Side-chain swaps in an antibody Fv against an FeS cluster biogenesis domain-containing protein

Target sequence: MKYLIDAIMDIAKENPDGFTIELSTLLKVEKGFSIAYKETQNCFGVDGLEIVIEHAKRHGNVVGGWLNEDNNLFYFDSVKILEDEREAIRLGIENEQIAIFDLTNLRLIKL

Starting Fv: VH: QITLKESGPTLVKPTQTLTLTCTVSGFSYTYYTDNWIRQPPGKALEWLGVIDWMDSKAYNAAFMSRLTITKDNSKNQVVLTMNNMDPVDTATYYCARIDWDELLKKKGYWGQGTLVTVSS VL: DIQMTQSPSSLSASVGDRVTITCKASQDIQKKLAWYQQKPGKAPKLLIYDASNRETGVPDRFSGSGYGTDFTFTISSLQPEDIATYFCQQSFKGRSTFGQGTKLEIK

The predicted pose of the binder on its target:
Amino acid sequence: MKYLIDAIMDIAKENPDGFTIELSTLLKVEKGFSIAYKETQNCFGVDGLEIVIEHAKRHGNVVGGWLNEDNNLFYFDSVKILEDEREAIRLGIENEQIAIFDLTNLRLIKL
Amino acid sequence: QITLKESGPTLVKPTQTLTLTCTVSGFSYTYYTDNWIRQPPGKALEWLGVIDWMDSKAYNAAFMSRLTITKDNSKNQVVLTMNNMDPVDTATYYCARIDWDELLKKKGYWGQGTLVTVSS
Amino acid sequence: DIQMTQSPSSLSASVGDRVTITCKASQDIQKKLAWYQQKPGKAPKLLIYDASNRETGVPDRFSGSGYGTDFTFTISSLQPEDIATYFCQQSFKGRSTFGQGTKLEIK
């Protein structure tokens, strides 16, 4: 757990605009649609990241991070990666998300 | 060993802005959070907000409209600013650092507290 | 916000007694629950974090348990120096709320 927290915090520091990584490899996920799970919404700090890592291990094995410049909070998310846009939109709505992210085209899809 | 010390004690008039400075000695290079907590006389602790080593911030929703937490890393200081003070804000104010060691063990370091009195 | 309801609000016990204090969270906070001791005129001292882990130097008589919404703090054999007010604190997802406290007195 600690070395994953250290690694992910270092990645967040190097990527202040955001990141999406696969936990097994710590490599960037560059394709598909990223859909956050509702269970890890609003996770902040070390305590929040620990919750996100545990959830991701049992689900999509992918962690995302994003700085909200309006409130200056860096959120962590457990995410699912899907290739099909229609299914990604459906899952985003099911998880009560305002938006999902198209990693392939680097665009936000509002729901 | 990390030590924290709040500025003060402070007397503030209603509607004025409170500014408290927490000076941290014995700096750690691990990631941490610096918290502000208050305790009205004879009452429970009330968490006000937090700032971490990356300047990420979170506030108690009841105070977020009038509360700001900032850091001055050149002086090892964490600063609380609270607008529009009211007599009900009279309390002992604490700064606290939560730190994580090499074994993921959590450490809590608290200042001695500083009395803030809001009175005409 | 996550509300923490602590019971009892006050407690009187004899030296050597087993003391139990509980906290209930208004929603699932997993293991993100800490216990603090506060003596009169002093800052709180962290005793237990993540429901059951003692901070370094905390005597073995202090313990905690729980997961989800229901948490228990126990002093296995009360000592005279344990007179204090005890608080729980949740830190689920990085934000915090404290319980109202339990005043412990020795009789």

The site combines helical residues, including Met9, Val46 and the acidic Asp47 and Glu50, with a loop from Lys38 to Gly45 and a strand from Asn72 to Phe74. Binder residues carry a VH or VL label and are numbered sequentially along each chain; unlabelled residues are the target's. All structures and binding outcomes here are computed rather than measured.

1. This mutant swaps VH threonine 30 to glutamate and VH tryptophan 100 to tyrosine. The threonine has no stable contact, and the tryptophan rests on Val46. The pair is expected to strengthen the complex and becomes the running best. VH Glu30 forms a salt bridge with Lys13, though near the like-charged Asp10, while VH Tyr100 keeps Val46 and hydrogen-bonds to Asp47. Either swap could be responsible.

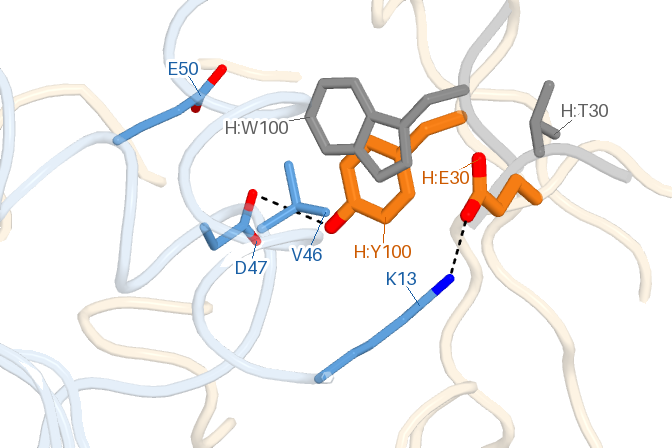
VH threonine 30 to glutamate and tryptophan 100 to tyrosine near Lys13, Val46 and Asp47, with old side chains gray, new ones orange and target residues blue. Throughout, dashed lines are the polar contacts of just the one model drawn; the text follows the consensus of the predictions, so the two can differ.

2. VH aspartate 52 goes to histidine and VL lysine 93 to phenylalanine. The aspartate grazes Phe44 and Gly45; the lysine lies along the target loop, hydrogen-bonding to the backbone of Glu39, Gln41 and Phe44. This mutant should bind far less tightly than the running best. No reliable pose emerges, but phenylalanine cannot make lysine's side-chain hydrogen bonds, which may contribute.

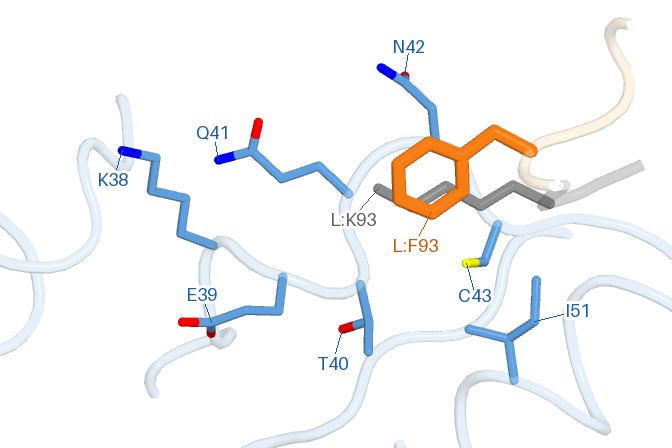
VL lysine 93 to phenylalanine beside Lys38 through Cys43.

3. VL arginine 95, which leans on Phe44, becomes proline. Under this swap, predicted binding is far worse. The pose is uncertain; proline's restricted backbone may distort CDR-L3.

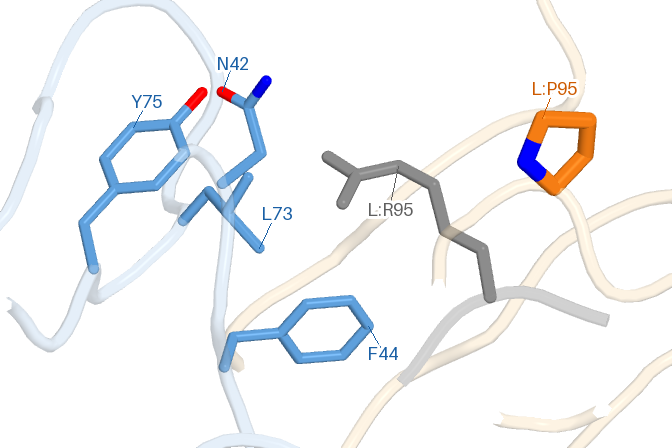
VL arginine 95 to proline, overlaid on the earlier pose near Phe44 and Leu73.

4. VL serine 91, a hydrogen-bond partner of Asp47, becomes threonine. Modelled affinity stays about where it was, and serine is retained. Threonine only brushes Asp47, suggesting that this hydrogen bond is worth little.

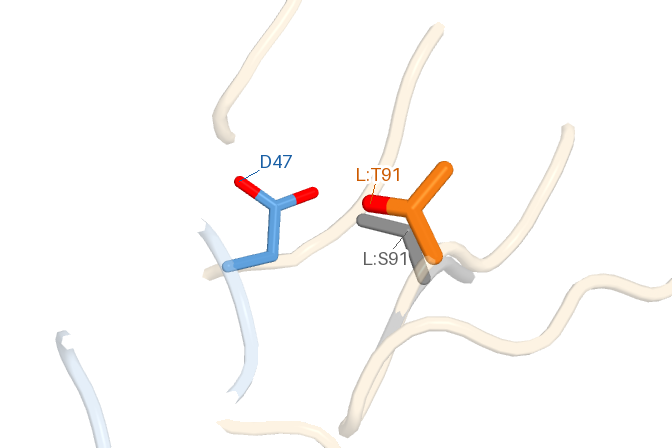
VL serine 91 to threonine beside Asp47.

5. The same Asp47 partner changes again, VL serine 91 to tyrosine. This swap is expected to weaken the complex. The ring lies against Asp47 without a hydrogen bond, while VL Lys31 gains a salt bridge to Glu50. Covering a carboxylate with a bulky ring may cost more than that bridge returns.

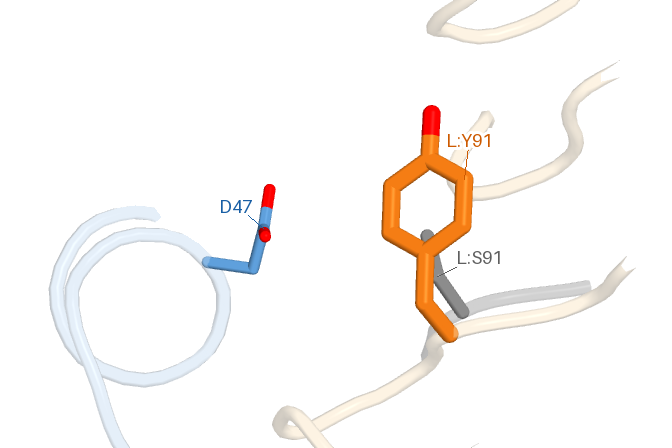
VL serine 91 to tyrosine beside Asp47.

6. VL glycine 94, in glancing contact with Phe44, Asp47 and Gly48, becomes tryptophan. The mutant should bind much less tightly than the running best. It cannot be placed reliably; perhaps the indole lacks room, or the loop needs glycine's flexibility.

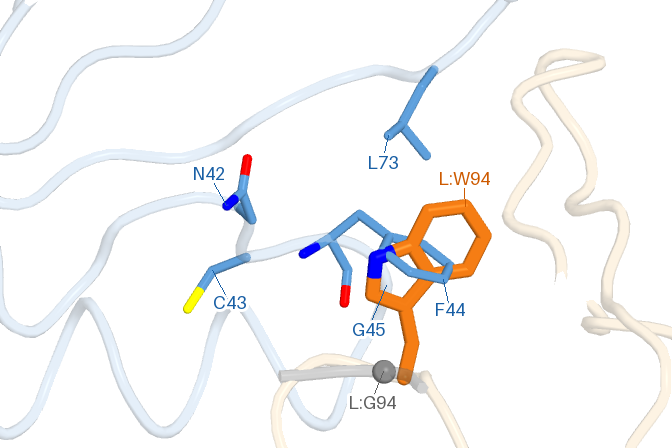
VL glycine 94 to tryptophan, overlaid on the earlier pose near Asn42 through Gly45.

7. VH leucine 104, which sits against Lys2 and Ile5, becomes isoleucine. Computed binding is worse. Isoleucine reaches only Lys2, and VH Tyr31 leaves Val46 and trades its Asp6 hydrogen bond for one to Asp10. Branching nearer the backbone probably fits this helix less well.

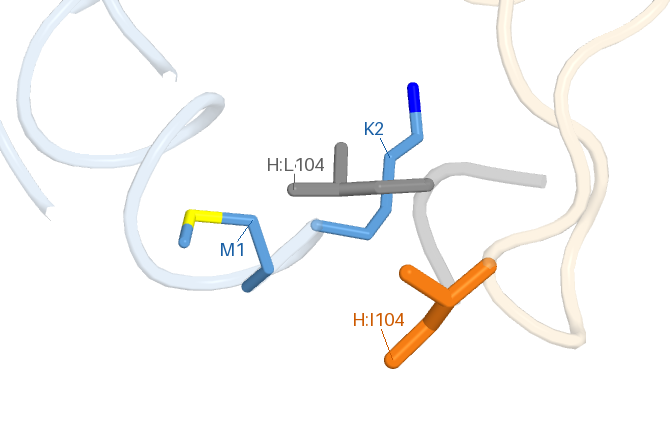
VH leucine 104 to isoleucine near Met1 and Lys2, with the old binder overlaid on the new pose.

8. VH tyrosine 31 goes to phenylalanine and VH leucine 104 to serine. The tyrosine touches Ile5, Met9 and Val46 and hydrogen-bonds to Asp6; the leucine covers Lys2 and Ile5. With both swaps, predicted affinity falls. VH Phe31 meets Asp6, Met9 and Asp10 without hydrogen bonding, VH Ser104 keeps only Lys2, and VH Tyr100 loses its Asp47 bond. Lost polar bonds and an uncovered Ile5 could both matter.

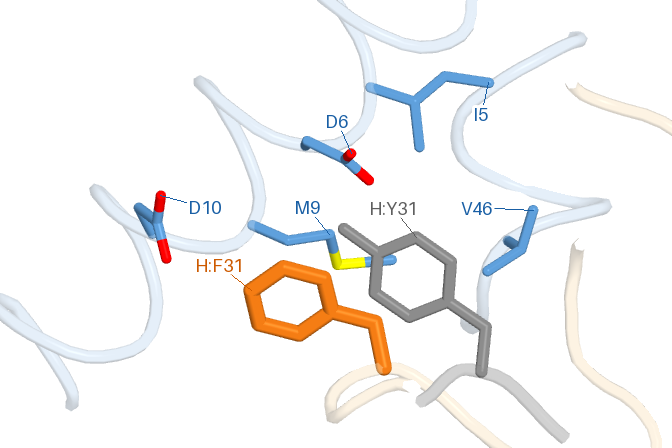
VH tyrosine 31 to phenylalanine among Ile5, Asp6, Met9, Asp10 and Val46.

9. VH tyrosine 100 goes to asparagine and VL glutamine 30 to methionine. The tyrosine engages Val46 and Asp47, while the glutamine skims Ile51. The pair is expected to weaken the complex. VL Met30 settles onto Ile51, but VH Asn100 hardly reaches Val46, and VH Tyr31 loses Val46 and its Asp6 bond. Thinner packing around Val46 plausibly outweighs the new contact.

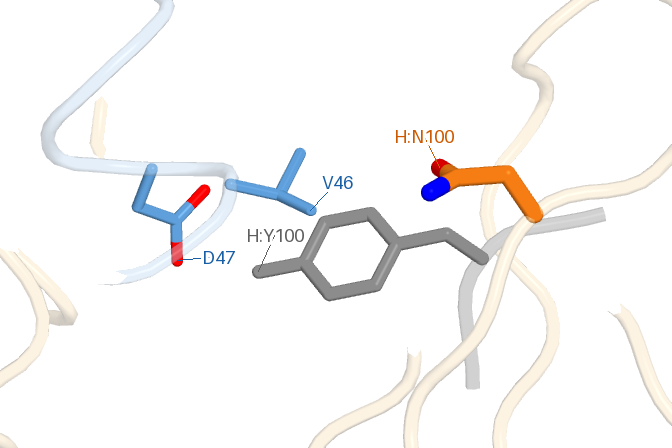
VH tyrosine 100 to asparagine beside Val46 and Asp47.

10. VH tryptophan 53, lying against Met9 and Lys13, becomes phenylalanine. This mutant should bind more tightly than the running best, and replaces it. Phenylalanine keeps only Met9, and VL Lys93 loses its backbone bond to Phe44. The contacts don't explain the gain, though the smaller ring may seat more easily.

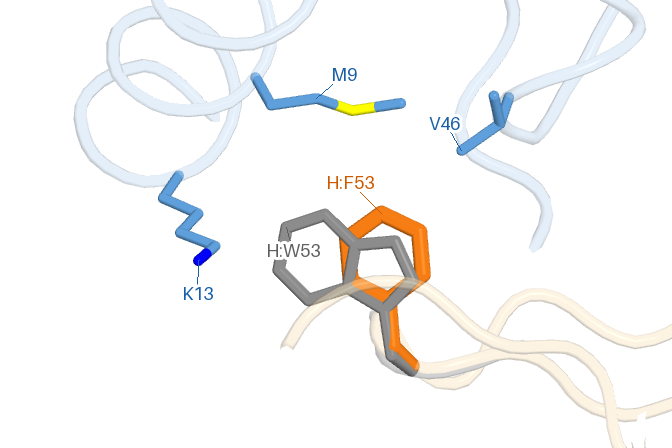
VH tryptophan 53 to phenylalanine near Met9, Lys13 and Val46.

11. VL arginine 95 goes to proline in this new background, where the arginine lightly brushes Asn42, Phe44, Leu73 and Tyr75. Modelled binding is far worse. Proline makes no lasting contact, VL Lys93 loses its Glu39 bond, and VH Met54 and VH Ser56 come off Phe74 and Phe44, respectively. A change in loop shape may be spreading across the interface.

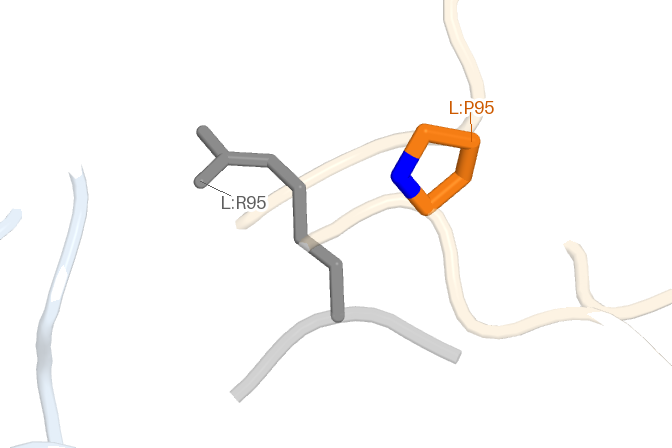
VL arginine 95 to proline, with the old binder overlaid on the new pose.

12. VH glutamate 102, which just reaches Lys2, becomes threonine. Predicted affinity falls sharply. Threonine has no stable target contact, and VH Tyr31 leaves Val46 while gaining hydrogen bonds to Asp10 and the Asp6 backbone. Lost attraction to Lys2 may contribute, but the contacts hardly account for so large a drop.

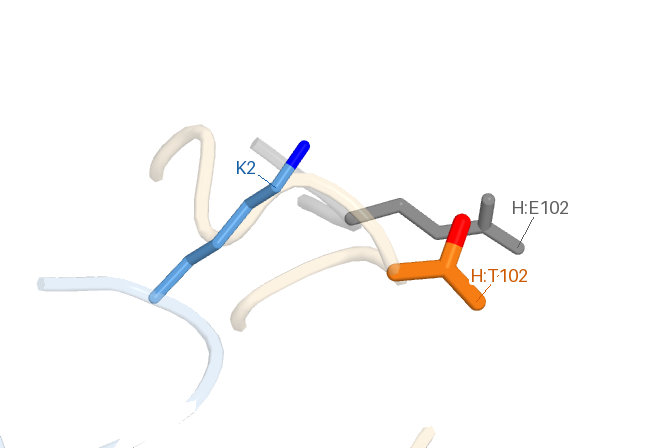
VH glutamate 102 to threonine beside Lys2.

13. VH phenylalanine 53 returns to tryptophan, and VH aspartate 55 goes to glutamine. The phenylalanine touches Met9, and the aspartate's backbone hydrogen-bonds to Asn72. Together the swaps are expected to weaken the complex. Tryptophan contacts Met9 and Val46, glutamine only grazes Asn72, and VH Ser56 loses Phe44. Mutant 10 suggests the larger ring bears some of the cost.

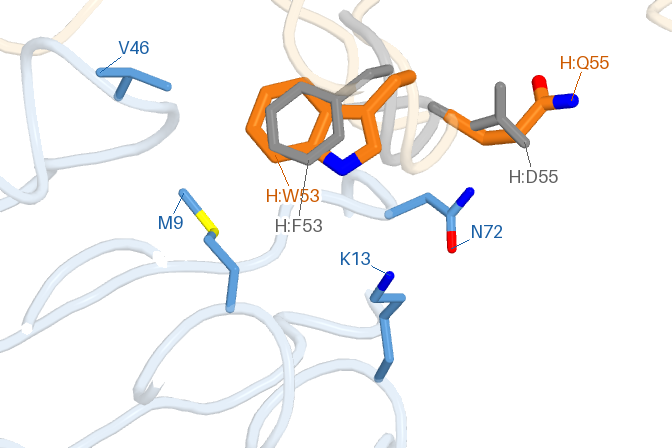
VH phenylalanine 53 to tryptophan and aspartate 55 to glutamine near Met9, Val46 and Asn72.

14. VH serine 56 becomes arginine. The serine nestles against Phe44 and Leu73 and hydrogen-bonds to the Phe74 backbone. This mutant should bind less tightly than the running best. Arginine lies on Phe44 and Phe74 but gives up Leu73 and the hydrogen bond, probably because it is too long for that geometry.

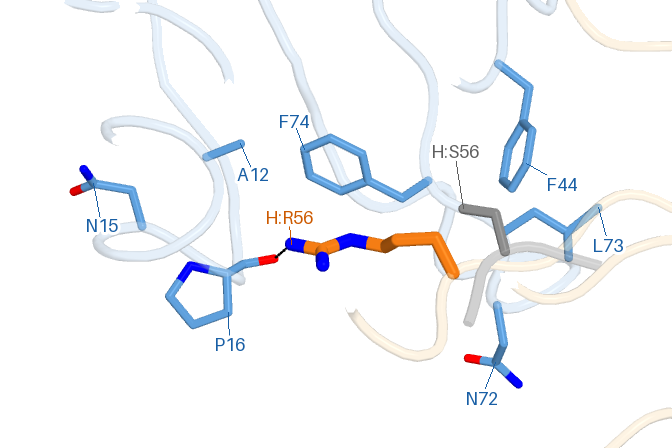
VH serine 56 to arginine near Phe44, Leu73 and Phe74.

15. VH serine 56, with those same three partners, becomes asparagine. Computed binding is better, making this the running best. Asparagine preserves all three contacts and VH Met54 gains Met9, although some packing elsewhere is lost. A short amide may meet the strand's backbone more comfortably.

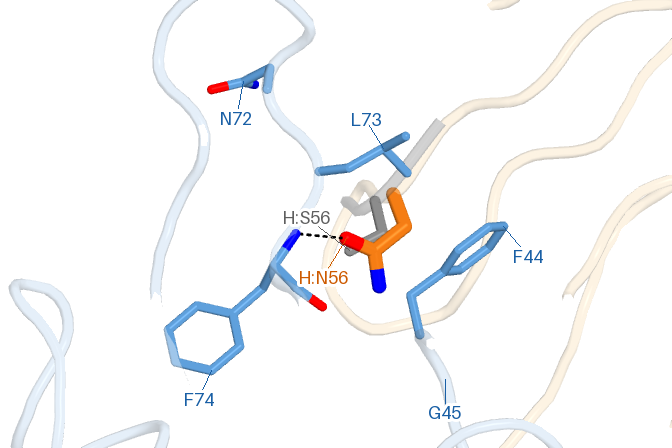
VH serine 56 to asparagine near Phe44, Leu73 and Phe74.

16. VH tyrosine 100, resting on Val46 and bonded to Asp47, becomes lysine. Modelled affinity falls steeply. Lysine keeps Val46 and bridges to Glu50, but the Asp47 bond goes, as do VL Lys31's bridge to Glu50 and VL Lys32's packing against Asp47. The added charge seems to compete for acids that already have partners.

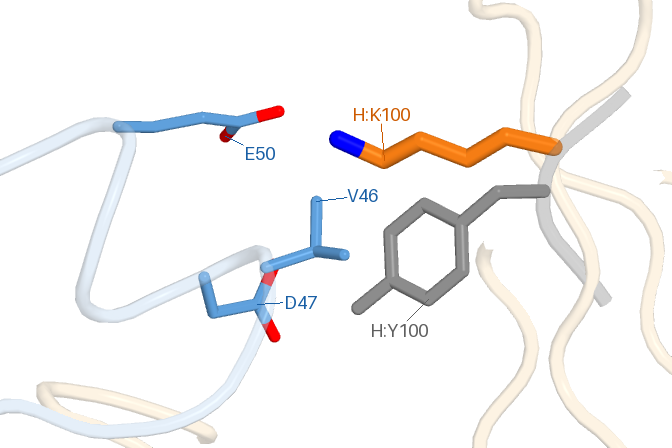
VH tyrosine 100 to lysine near Val46, Asp47 and Glu50.

17. VH aspartate 52 goes to tyrosine and VH phenylalanine 53 to leucine. The aspartate skims Phe44 and Gly45, and the phenylalanine now covers Met9 and Val46. The pair is expected to weaken the complex greatly. No dependable pose results. As in mutant 2, a ring at VH 52 may crowd the target loop, but neither mutant isolates that swap.

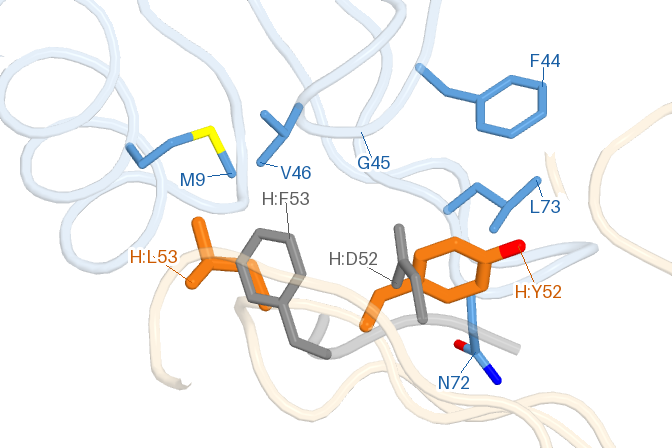
VH aspartate 52 to tyrosine and phenylalanine 53 to leucine near Met9 and Phe44 through Val46.

18. VH lysine 57, in faint contact with Leu73, becomes phenylalanine. The mutant should bind far less tightly than the running best. The ring adds packing against Asn72 and Leu73, so contacts don't explain the loss; removing the positive charge might.

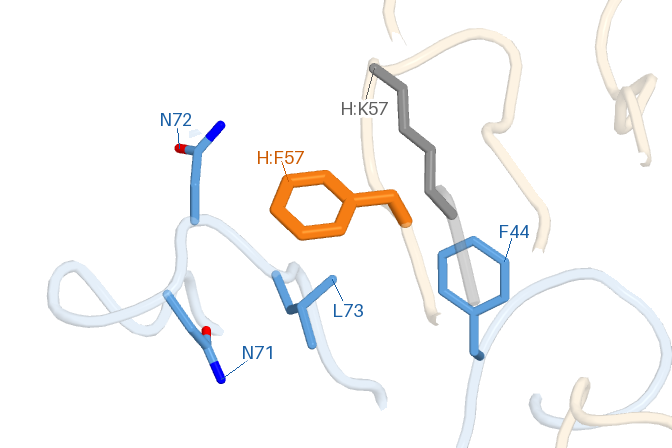
VH lysine 57 to phenylalanine near Asn72 and Leu73.

The best design overall is mutant 15, predicted to bind far better than the start. It carries four VH swaps: threonine 30 to glutamate, tryptophan 53 to phenylalanine, serine 56 to asparagine and tryptophan 100 to tyrosine.

Final Fv: VH: QITLKESGPTLVKPTQTLTLTCTVSGFSYEYYTDNWIRQPPGKALEWLGVIDFMDNKAYNAAFMSRLTITKDNSKNQVVLTMNNMDPVDTATYYCARIDYDELLKKKGYWGQGTLVTVSS VL: DIQMTQSPSSLSASVGDRVTITCKASQDIQKKLAWYQQKPGKAPKLLIYDASNRETGVPDRFSGSGYGTDFTFTISSLQPEDIATYFCQQSFKGRSTFGQGTKLEIK

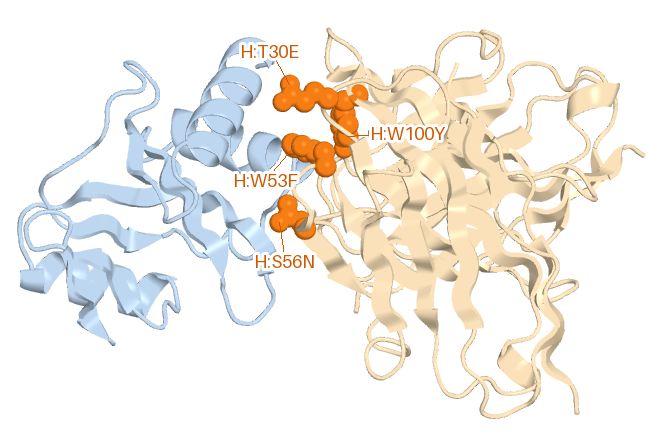
The final complex, with the target pale blue, the binder pale orange and side chains that differ from the start as orange spheres.

Against this target, the predictions favor medium-sized aromatics around Met9 and Val46: phenylalanine at VH 53, and tyrosines at VH 31 and VH 100 that also hydrogen-bond to Asp6 and Asp47. They prefer leucine at VH 104 against Lys2 and Ile5, and a short polar side chain, best of those tried asparagine, at VH 56 for the Phe74 backbone. In the final model, VL Lys31, VL Lys32 and VH Lys106 serve the Asp47 and Glu50 patch, VH Glu30 pairs with Lys13, and VL Lys93 holds the target loop's backbone.

The predictions disfavor another lysine at VH 100, arginine at VH 56, large rings at VL 91, VL 94 and possibly VH 52, and proline at VL 95. They also favor keeping VH Lys57 and VH Glu102, whose light contacts understate the predicted cost of the swaps tried there.